The target is a cation efflux family protein from Bacteroidales, possibly just one domain of it.

Target sequence: MVSFFIVKVAIQLFVPSMEELLEKSLPADEERFIVETILQQPGVSDPHNLRTRHIGNYSAIEVHFRMDGSTSLNEAHRATREIEDRLRQKFGNRTFITTHVEPLKPANVPHNNAE

Starting binder sequence: MNFEKITEDQFIEILESFDLEKMSGSSLSFDYDGYDYQLLPFVDEDGDKLFFYVKIDKESGEIYLAPGDEEIYDEVIDLWDNEDLIEFFIEVFQ

Computed backbone of the complex, before any changes:
């Protein structure tokens, strides 16, 4: 027996037009705040691929940043949580945050940068 | 989904088992109804994908863990810019 929750979710996945209502990103000064907040975190660098938008009365933030590749996931998780707490102090608890923590690249690795 | 209570030391031990290069995708977090929800994707030493679904009671600090599923992870990630994401995430992980 399929639960009413699963049916509800399936119907909602087929309502595709919400992106048109939610295409506006946050104002530039708020995006700058996000980048600056990430850069203030010890051990974190290179915030990039920042995407922001409003989803109803939520703010959605997606961002990538880098830490040393030998960083434990415990340390990376703690740094991410501290960043998220600062962002939620600014934007409120109605905030979706998606992060991707990436390793630093070795500085002297030869490769084709056309990639 | 069957969340099991774990200690902070157990959670730290899990996180210390992986280097940053073992993350297999994006992490997601949000606060809802007194809990911090987290979705954490990793790969193990054999290259197999692992997913951990975590909720942390914001008042008590109690940590709950459930093993995850790639299909559910992919659907959660696909929904992140949809306001139904919260309902989906909560109903799947409660």

All structures and binding outcomes here are computational predictions from a model, presumably reasonable guesses but not measured results.

## Round 1

With p.Asp31Asn/p.Trp80Ala/p.Ile86Lys, the binder is less likely to bind, by the model. The swaps remove a charge from strand 1, shrink a side chain in helix 2 and add a charge to helix 3. Neither design docks convincingly, so contacts offer no explanation. The starting design remains the parent.

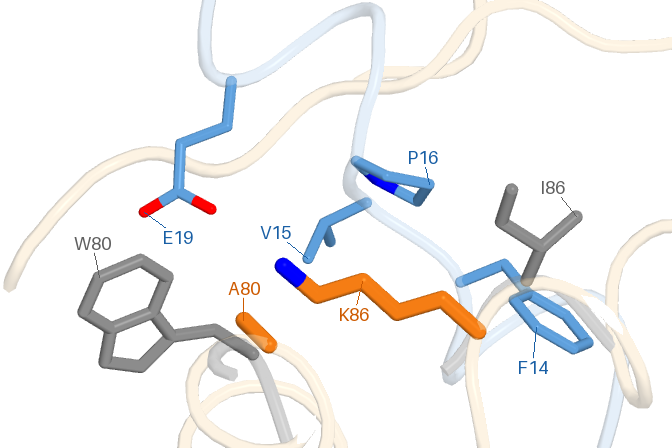
p.Trp80Ala/p.Ile86Lys near target Phe14, Val15, Pro16 and Glu19, with old side chains gray, new ones orange and target residues blue. Here and below, any dashes link polar atoms that lie close in one sampled model; a bond that most other predictions lack is treated as absent in the text.

## Round 2

Predicted binding is weaker with p.Phe18Val/p.Lys58Leu/p.Glu91Thr. A binder loop loses an aromatic ring, while another loop and helix 3 each lose a charge. There is still no reliable placement to interpret, and the swaps are dropped.

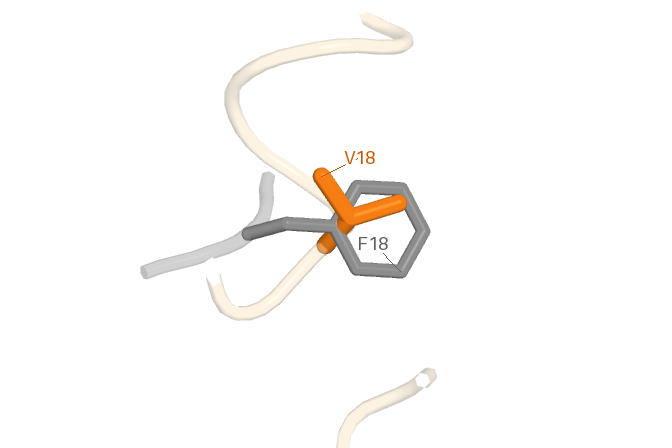
p.Phe18Val, with no target residue near enough to draw.

## Round 3

The variant p.Glu21Ser/p.Gly25Leu/p.Trp80Leu is predicted to bind more tightly and becomes the parent. A defined interface appears. In binder strand 1, Leu25 rests against target Ala76, His77 and Val101 and pairs its backbone with Val101. Binder Ser21, in a loop, forms a backbone hydrogen bond with target Gly69, while binder Leu80 makes no lasting contact.

Replacing glycine with leucine plausibly steadies the strand and fills a nonpolar space between the target's helix and sheet, though the swaps share the credit.

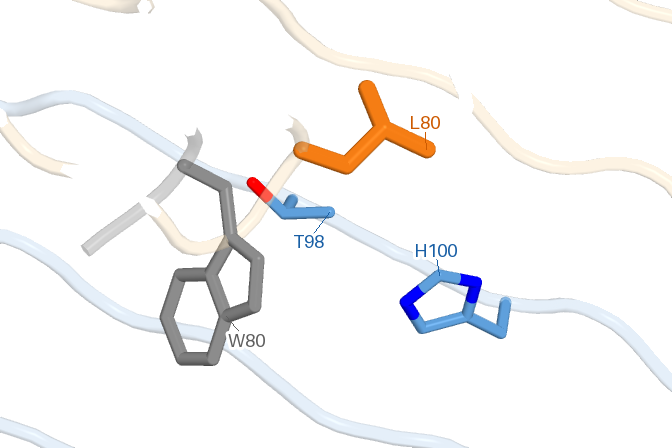
p.Trp80Leu with target Thr98 and His100.

## Round 4

p.Leu15Val/p.Glu16Phe/p.Ile90Leu makes binding far less likely, by the model. In the parent's helix 1, Leu15 lies against target Leu73, Asn74 and His77, and Glu16 hydrogen-bonds to target Ser72 and Asn74. Binder Ile90 has no regular partner.

The variant loses its defined placement and is discarded. Valine is shorter and less suited to helices, and phenylalanine cannot replace a carboxylate's hydrogen bonds, so either could be responsible.

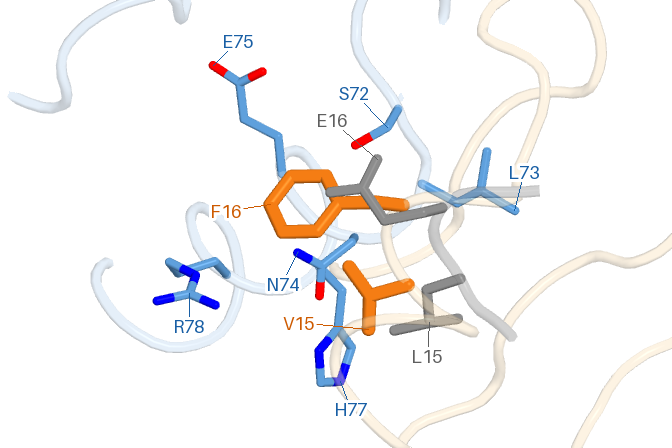
p.Leu15Val/p.Glu16Phe overlaid on the parent's pose beside target Ser72, Leu73, Asn74 and His77.

## Round 5

With p.Ile12Glu/p.Phe30Met, predicted binding is stronger. Binder position 12, in helix 1, still touches target Asn74, now with a more fittingly polar side chain. In strand 1, binder Met30 keeps phenylalanine's contact with target Phe96 and also reaches Tyr58, perhaps because it is more flexible. Binder Leu28 gains target Thr98, while binder Leu20 loses target Pro103. Both swaps carry forward.

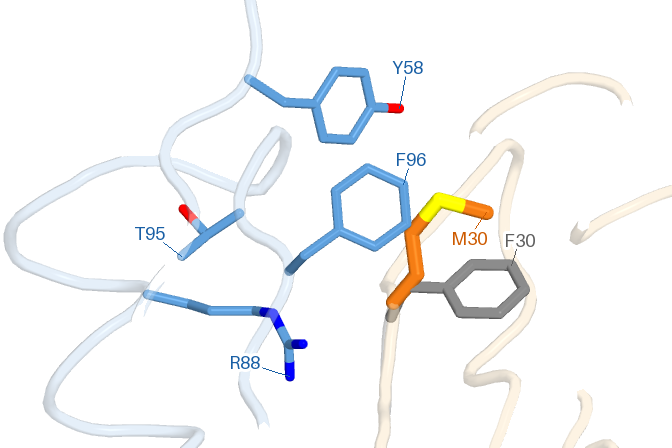
p.Phe30Met with target Tyr58, Arg88, Thr95 and Phe96.

## Round 6

The pair p.Ser27His/p.Met30Asp is predicted to bind much more weakly. Both positions lie in binder strand 1, where the parent's Ser27 pairs its backbone with target Thr99 and its Met30 covers target Tyr58 and Phe96. The variant no longer docks reliably. Histidine may crowd the paired strands, and aspartate is a poor partner for aromatic rings. The parent stays.

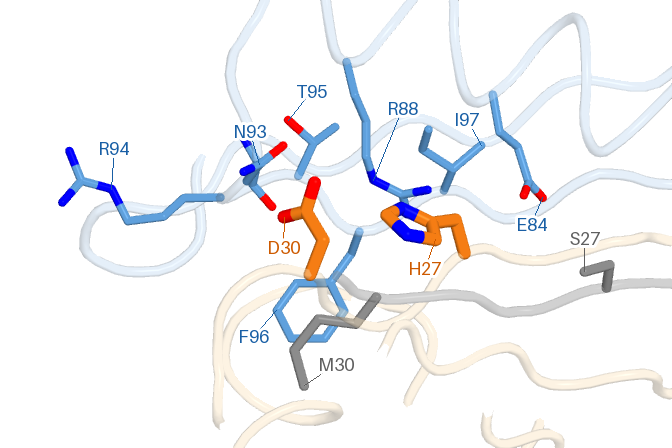
p.Ser27His/p.Met30Asp overlaid on the parent's pose near target Glu84, Arg88, Phe96 and Ile97.

## Round 7

p.Leu20Val/p.Glu83Asn weakens predicted binding sharply. From its loop, the parent's Leu20 reaches into a pocket of target Met67, Gly69, Thr71, Leu73 and Val101. Valine keeps the backbone bonds but gives up Met67 and Leu73 for Glu102 and Pro103, suggesting it is too short for the pocket.

Binder loop position 83 moves from grazing target Ile55 to touching Glu62. The whole binder shifts, and its helix 3 loses target Tyr58 and Phe96. Neither swap is kept.

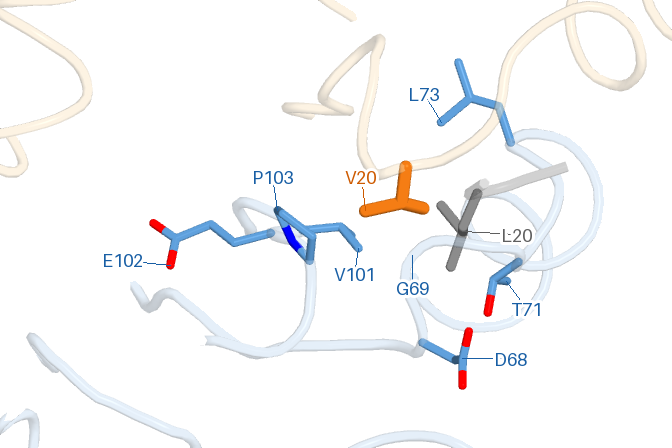
p.Leu20Val among target Gly69, Thr71, Leu73, Val101 and Pro103.

## Round 8

A binder carrying p.Glu83Val/p.Leu85Tyr is far less likely to bind, by the model. Its Val83 picks up target Arg51 and Glu62. In helix 3, however, binder Leu85 lies against target Phe96, whereas tyrosine only brushes Thr98. Binder Met30 and Ile86 also lose target Tyr58. The larger, more polar ring may fit this aromatic patch badly, and the parent is retained.

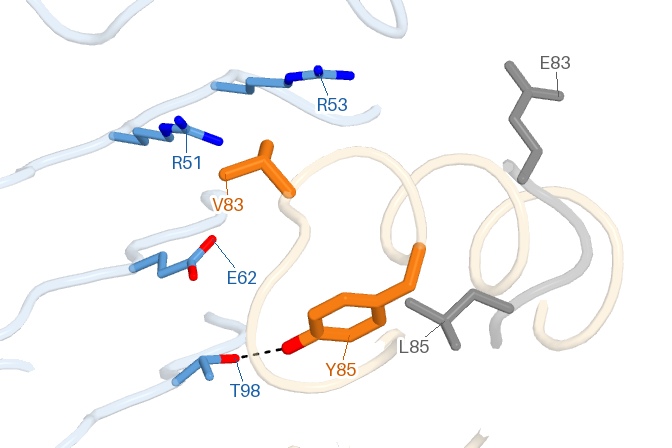
p.Glu83Val/p.Leu85Tyr with target Arg51, Arg53, Glu62 and Thr98.

## Round 9

Predicted binding is much weaker for p.Ser27Gly/p.Leu28Lys/p.Leu80Val, which is set aside. The parent's Ser27 and Leu28 hold strand 1 against target Thr99 and Thr98, while its Leu80 skims target Arg53 and Ile55. No dependable placement survives. Glycine could loosen the strand, and lysine brings a charge where leucine packs, but the effects cannot be separated.

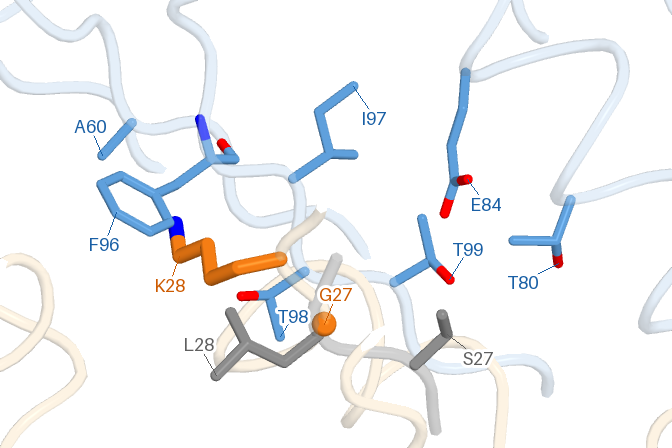
p.Ser27Gly/p.Leu28Lys overlaid on the parent's pose near target Phe96, Ile97, Thr98 and Thr99.

## Round 10

With p.Glu12Asp/p.Leu40Phe/p.Glu83Met, the model finds binding much less likely. Locally, little looks amiss: binder Asp12 hydrogen-bonds to target Asn74, Phe40 in binder strand 2 still meets target His77, and binder Met83 remains peripheral.

Elsewhere, binder Glu16 loses its bond to target Asn74, binder Phe42 leaves target Leu73, and binder Met30 leaves target Tyr58. Binder Asp81 also approaches the like charge of target Glu62. These indirect changes may explain the decline. The parent stands.

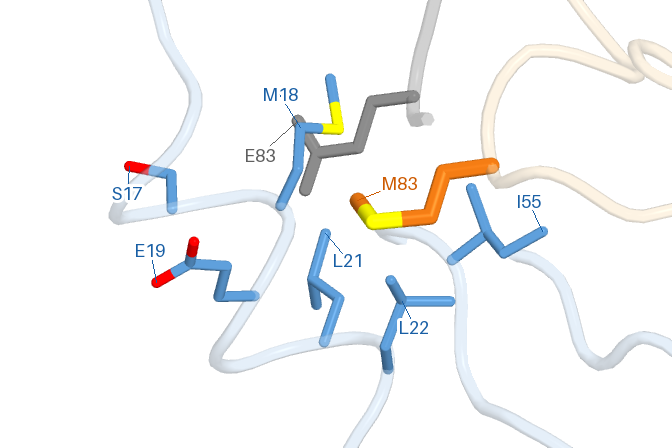
p.Glu83Met with target Met18, Leu21, Leu22 and Ile55.

## Round 11

p.Asp36Ser/p.Leu40Val/p.Leu85Gln is predicted to bind far more weakly. Each swap erases a contact. In binder strand 2, Ser36 cannot form aspartate's salt bridge with target Arg81, and the shorter Val40 no longer reaches target His77. The polar binder Gln85 comes away from target Phe96. Any of these losses could matter, and all the swaps are discarded.

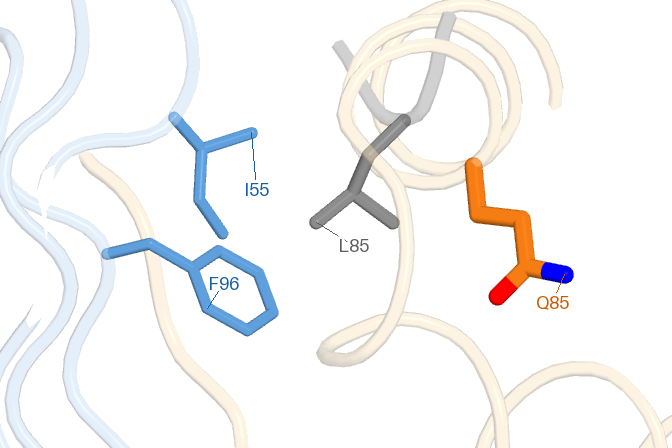
p.Leu85Gln with target Ile55 and Phe96.

## Round 12

The combination p.Leu20Ser/p.Asp81Gly gives weaker predicted binding. Binder Ser20 merely grazes target Gly69, abandoning leucine's pocket and backbone bonds. Binder loop position 81 stays marginal beside target Arg53.

The binder shifts, and its Met23 takes up target Met67 and Val101, but its Leu15, Phe18 and Ser21 lose backbone bonds to the target. As with valine, a smaller residue at 20 seems unable to seat the loop. The parent is unchanged.

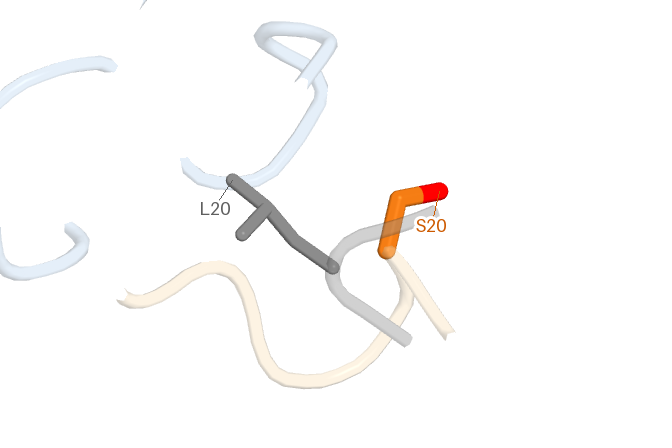
p.Leu20Ser, with no target residue within drawing range.

## Round 13

Introducing p.Asp19Thr/p.Ser26Thr makes the binder more likely to bind, by the model. Where binder Asp19 only skims the target's loop, threonine settles against target Ser70 and Thr71. In strand 1, binder Thr26 keeps serine's hydrogen bond to target His100 and adds packing against it.

Threonine offers both a hydroxyl and a methyl group, which may suit these partly polar surfaces. Binder Leu20 also gains target Ala76. This is the new parent.

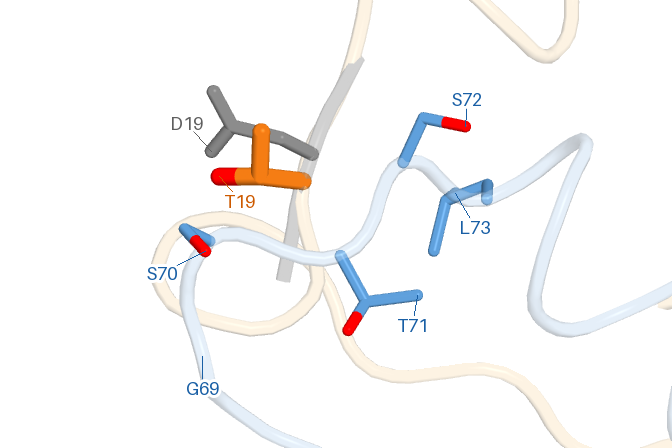
p.Asp19Thr beside target Gly69, Ser70, Thr71 and Ser72.

## Round 14

Predicted binding falls steeply with p.Leu40Ile/p.Asp81His. Binder His81 gains a hydrogen bond to target Glu62, and binder Leu25 packs against target Val101, but binder Ile40 keeps only faint contact with target His77. Since phenylalanine and valine at 40 also appear in variants with weaker predicted binding, leucine's shape may matter, although none is tested alone. The swaps are dropped.

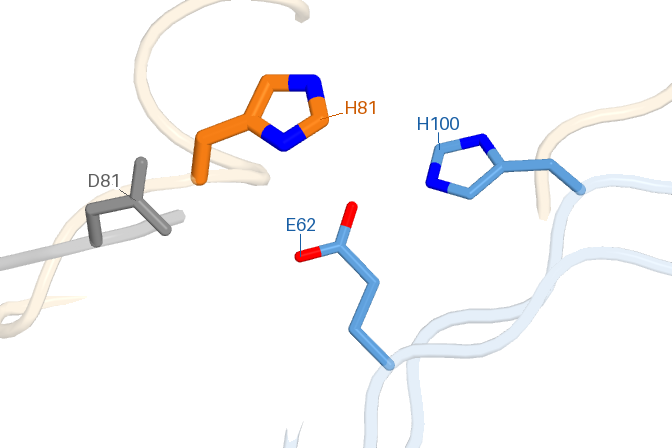
p.Asp81His with target Glu62 and His100.

## Round 15

The variant p.Ser24Thr/p.Asp36Glu is predicted to bind more tightly. Binder loop position 24 touches the target only lightly either way. Binder Glu36 preserves the salt bridge to target Arg81, though it comes close to the negative target Glu84. Binder Asp81 gains a salt bridge with target Arg51. The contacts give no clear single cause, and both swaps enter the parent.

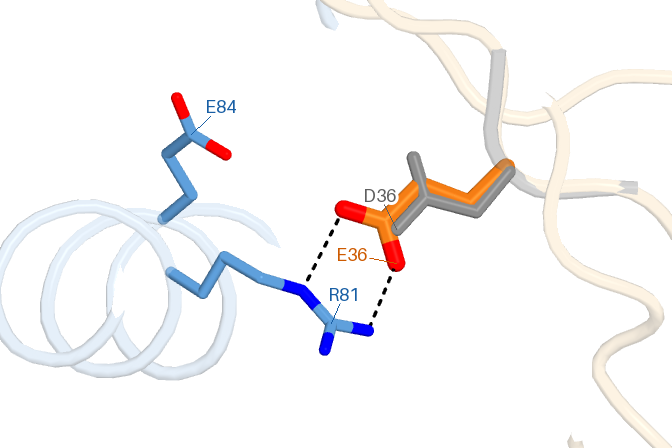
p.Asp36Glu with target Arg81 and Glu84.

## Round 16

With p.Glu36Gly/p.Ile56Phe, binding is less likely, by the model. Phe56, in binder strand 3, lies against target Arg81, which isoleucine hardly reaches, but binder Gly36 forfeits the salt bridge to that arginine. Binder Met30 also loses target Tyr58.

New polar contacts, including binder Asp31 with target Arg88, apparently do not compensate. Together with the serine variant, this suggests that an acid suits position 36. The parent is kept.

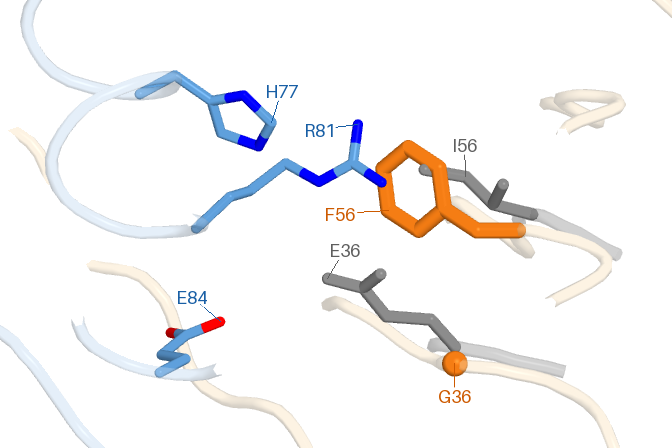
p.Glu36Gly/p.Ile56Phe with target His77, Arg81 and Glu84.

## Round 17

For p.Ser17Gln/p.Pro67Glu, predicted binding is stronger. Neither binder position, in helix 1 and strand 4 respectively, holds a contact before or after. Binder Thr24 gains target His100 and binder Leu25 gains target Leu73, while some contacts with target Asn74 and Gly69 lapse.

The interface does not explain the gain. Glutamine favors helices and proline disrupts strands, so the binder's own fold may benefit. Both swaps carry forward.

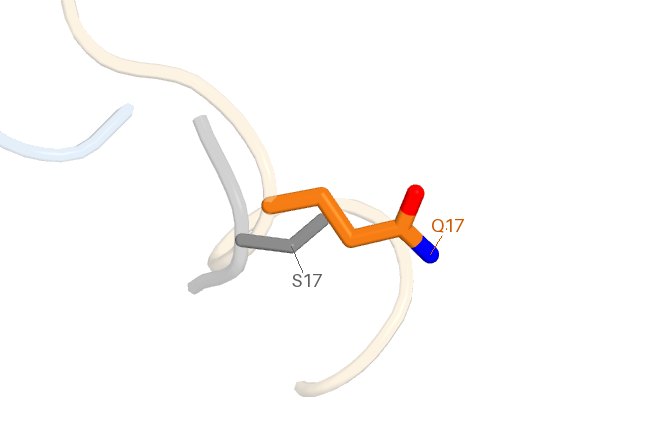
p.Ser17Gln, with no target residue close enough to show.

## Round 18

p.Phe11Val/p.Glu16Asp is predicted to bind more weakly. Both swaps shorten side chains in binder helix 1. Asp16 retains glutamate's hydrogen bonds to target Ser72 and Asn74, but binder Val11 loses the contact that phenylalanine makes with target His77. Binder Thr24 also trades target His100 for Glu102. The missing ring is a likely, though unproven, cause, and the parent stays.

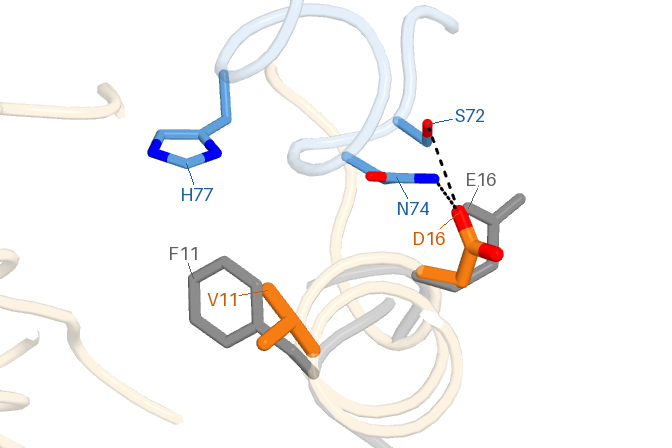
p.Phe11Val/p.Glu16Asp with target Ser72, Asn74 and His77.

## Round 19

With p.Asp31Gln/p.Leu85Gly/p.Ile86Glu, predicted binding is weaker. Binder Gln31 still touches target Arg88 but cannot form aspartate's salt bridge. In helix 3, binder Gly85 gives up target Ile55 and Phe96, and binder Glu86 keeps target Tyr58 but exchanges Phe96 for a salt bridge with Arg94. The new charge pair seems a poor trade for the lost bridge and nonpolar packing. These swaps are not kept.

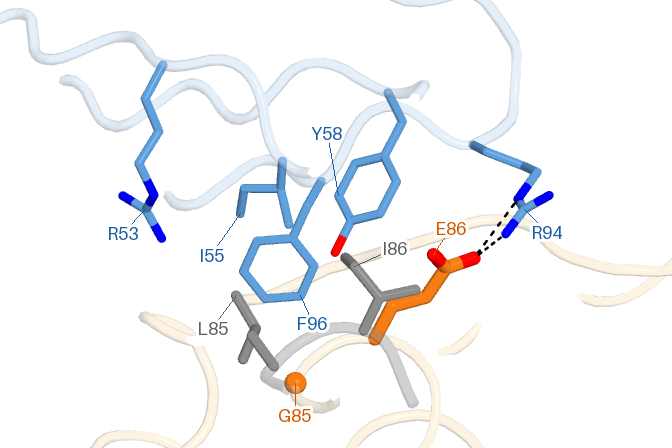
p.Leu85Gly/p.Ile86Glu with target Ile55, Tyr58, Arg94 and Phe96.

## What the predictions favor

The best design comes from round 17 and includes the swaps of rounds 3, 5, 13 and 15. By the model, it is far more likely to bind than the starting design, and its predicted interface is confident.

Final binder sequence: MNFEKITEDQFEEILEQFTLSKMTLTSLSMDYDGYEYQLLPFVDEDGDKLFFYVKIDKESGEIYLAEGDEEIYDEVIDLLDNEDLIEFFIEVFQ

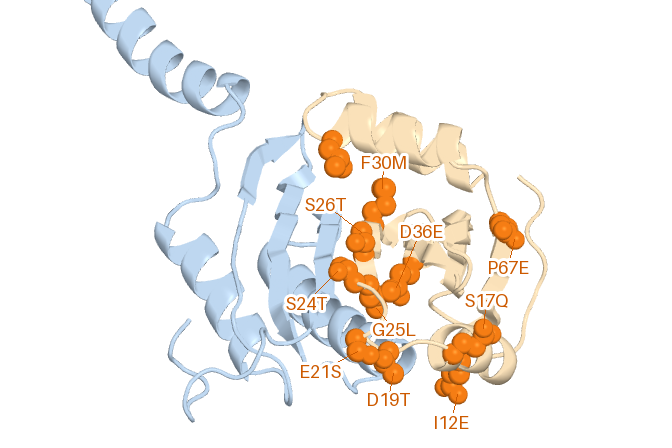
The final complex, with the target pale blue, the binder pale orange and side chains that differ from the start as orange spheres.

The predictions favor a binder strand that extends the target's sheet, with binder residues 25, 27 and 29 pairing with target Val101, Thr99 and Ile97. Small hydroxyl side chains suit binder positions 26 and 27, with Thr26 meeting target His100.

Nonpolar packing flanks this strand. On one side, binder Leu20 fills the pocket around target Met67, Leu73 and Val101, while binder Phe11, Leu15, Leu25 and Leu40 surround target His77. On the other, binder Leu28, Met30, Leu85, Ile86 and Phe89 cover the patch around target Phe96. At the edges, the model favors acids at binder positions 16, 31 and 36, facing target Ser72 and Asn74, Arg88, and Arg81 respectively.

Because the swaps come in groups, individual preferences remain inferences. Still, the predictions argue against shrinking binder residues 11, 15 or 20, replacing leucine at 40 or 85, removing the acid at 36, or putting glycine in the pairing strand or charges against target Phe96.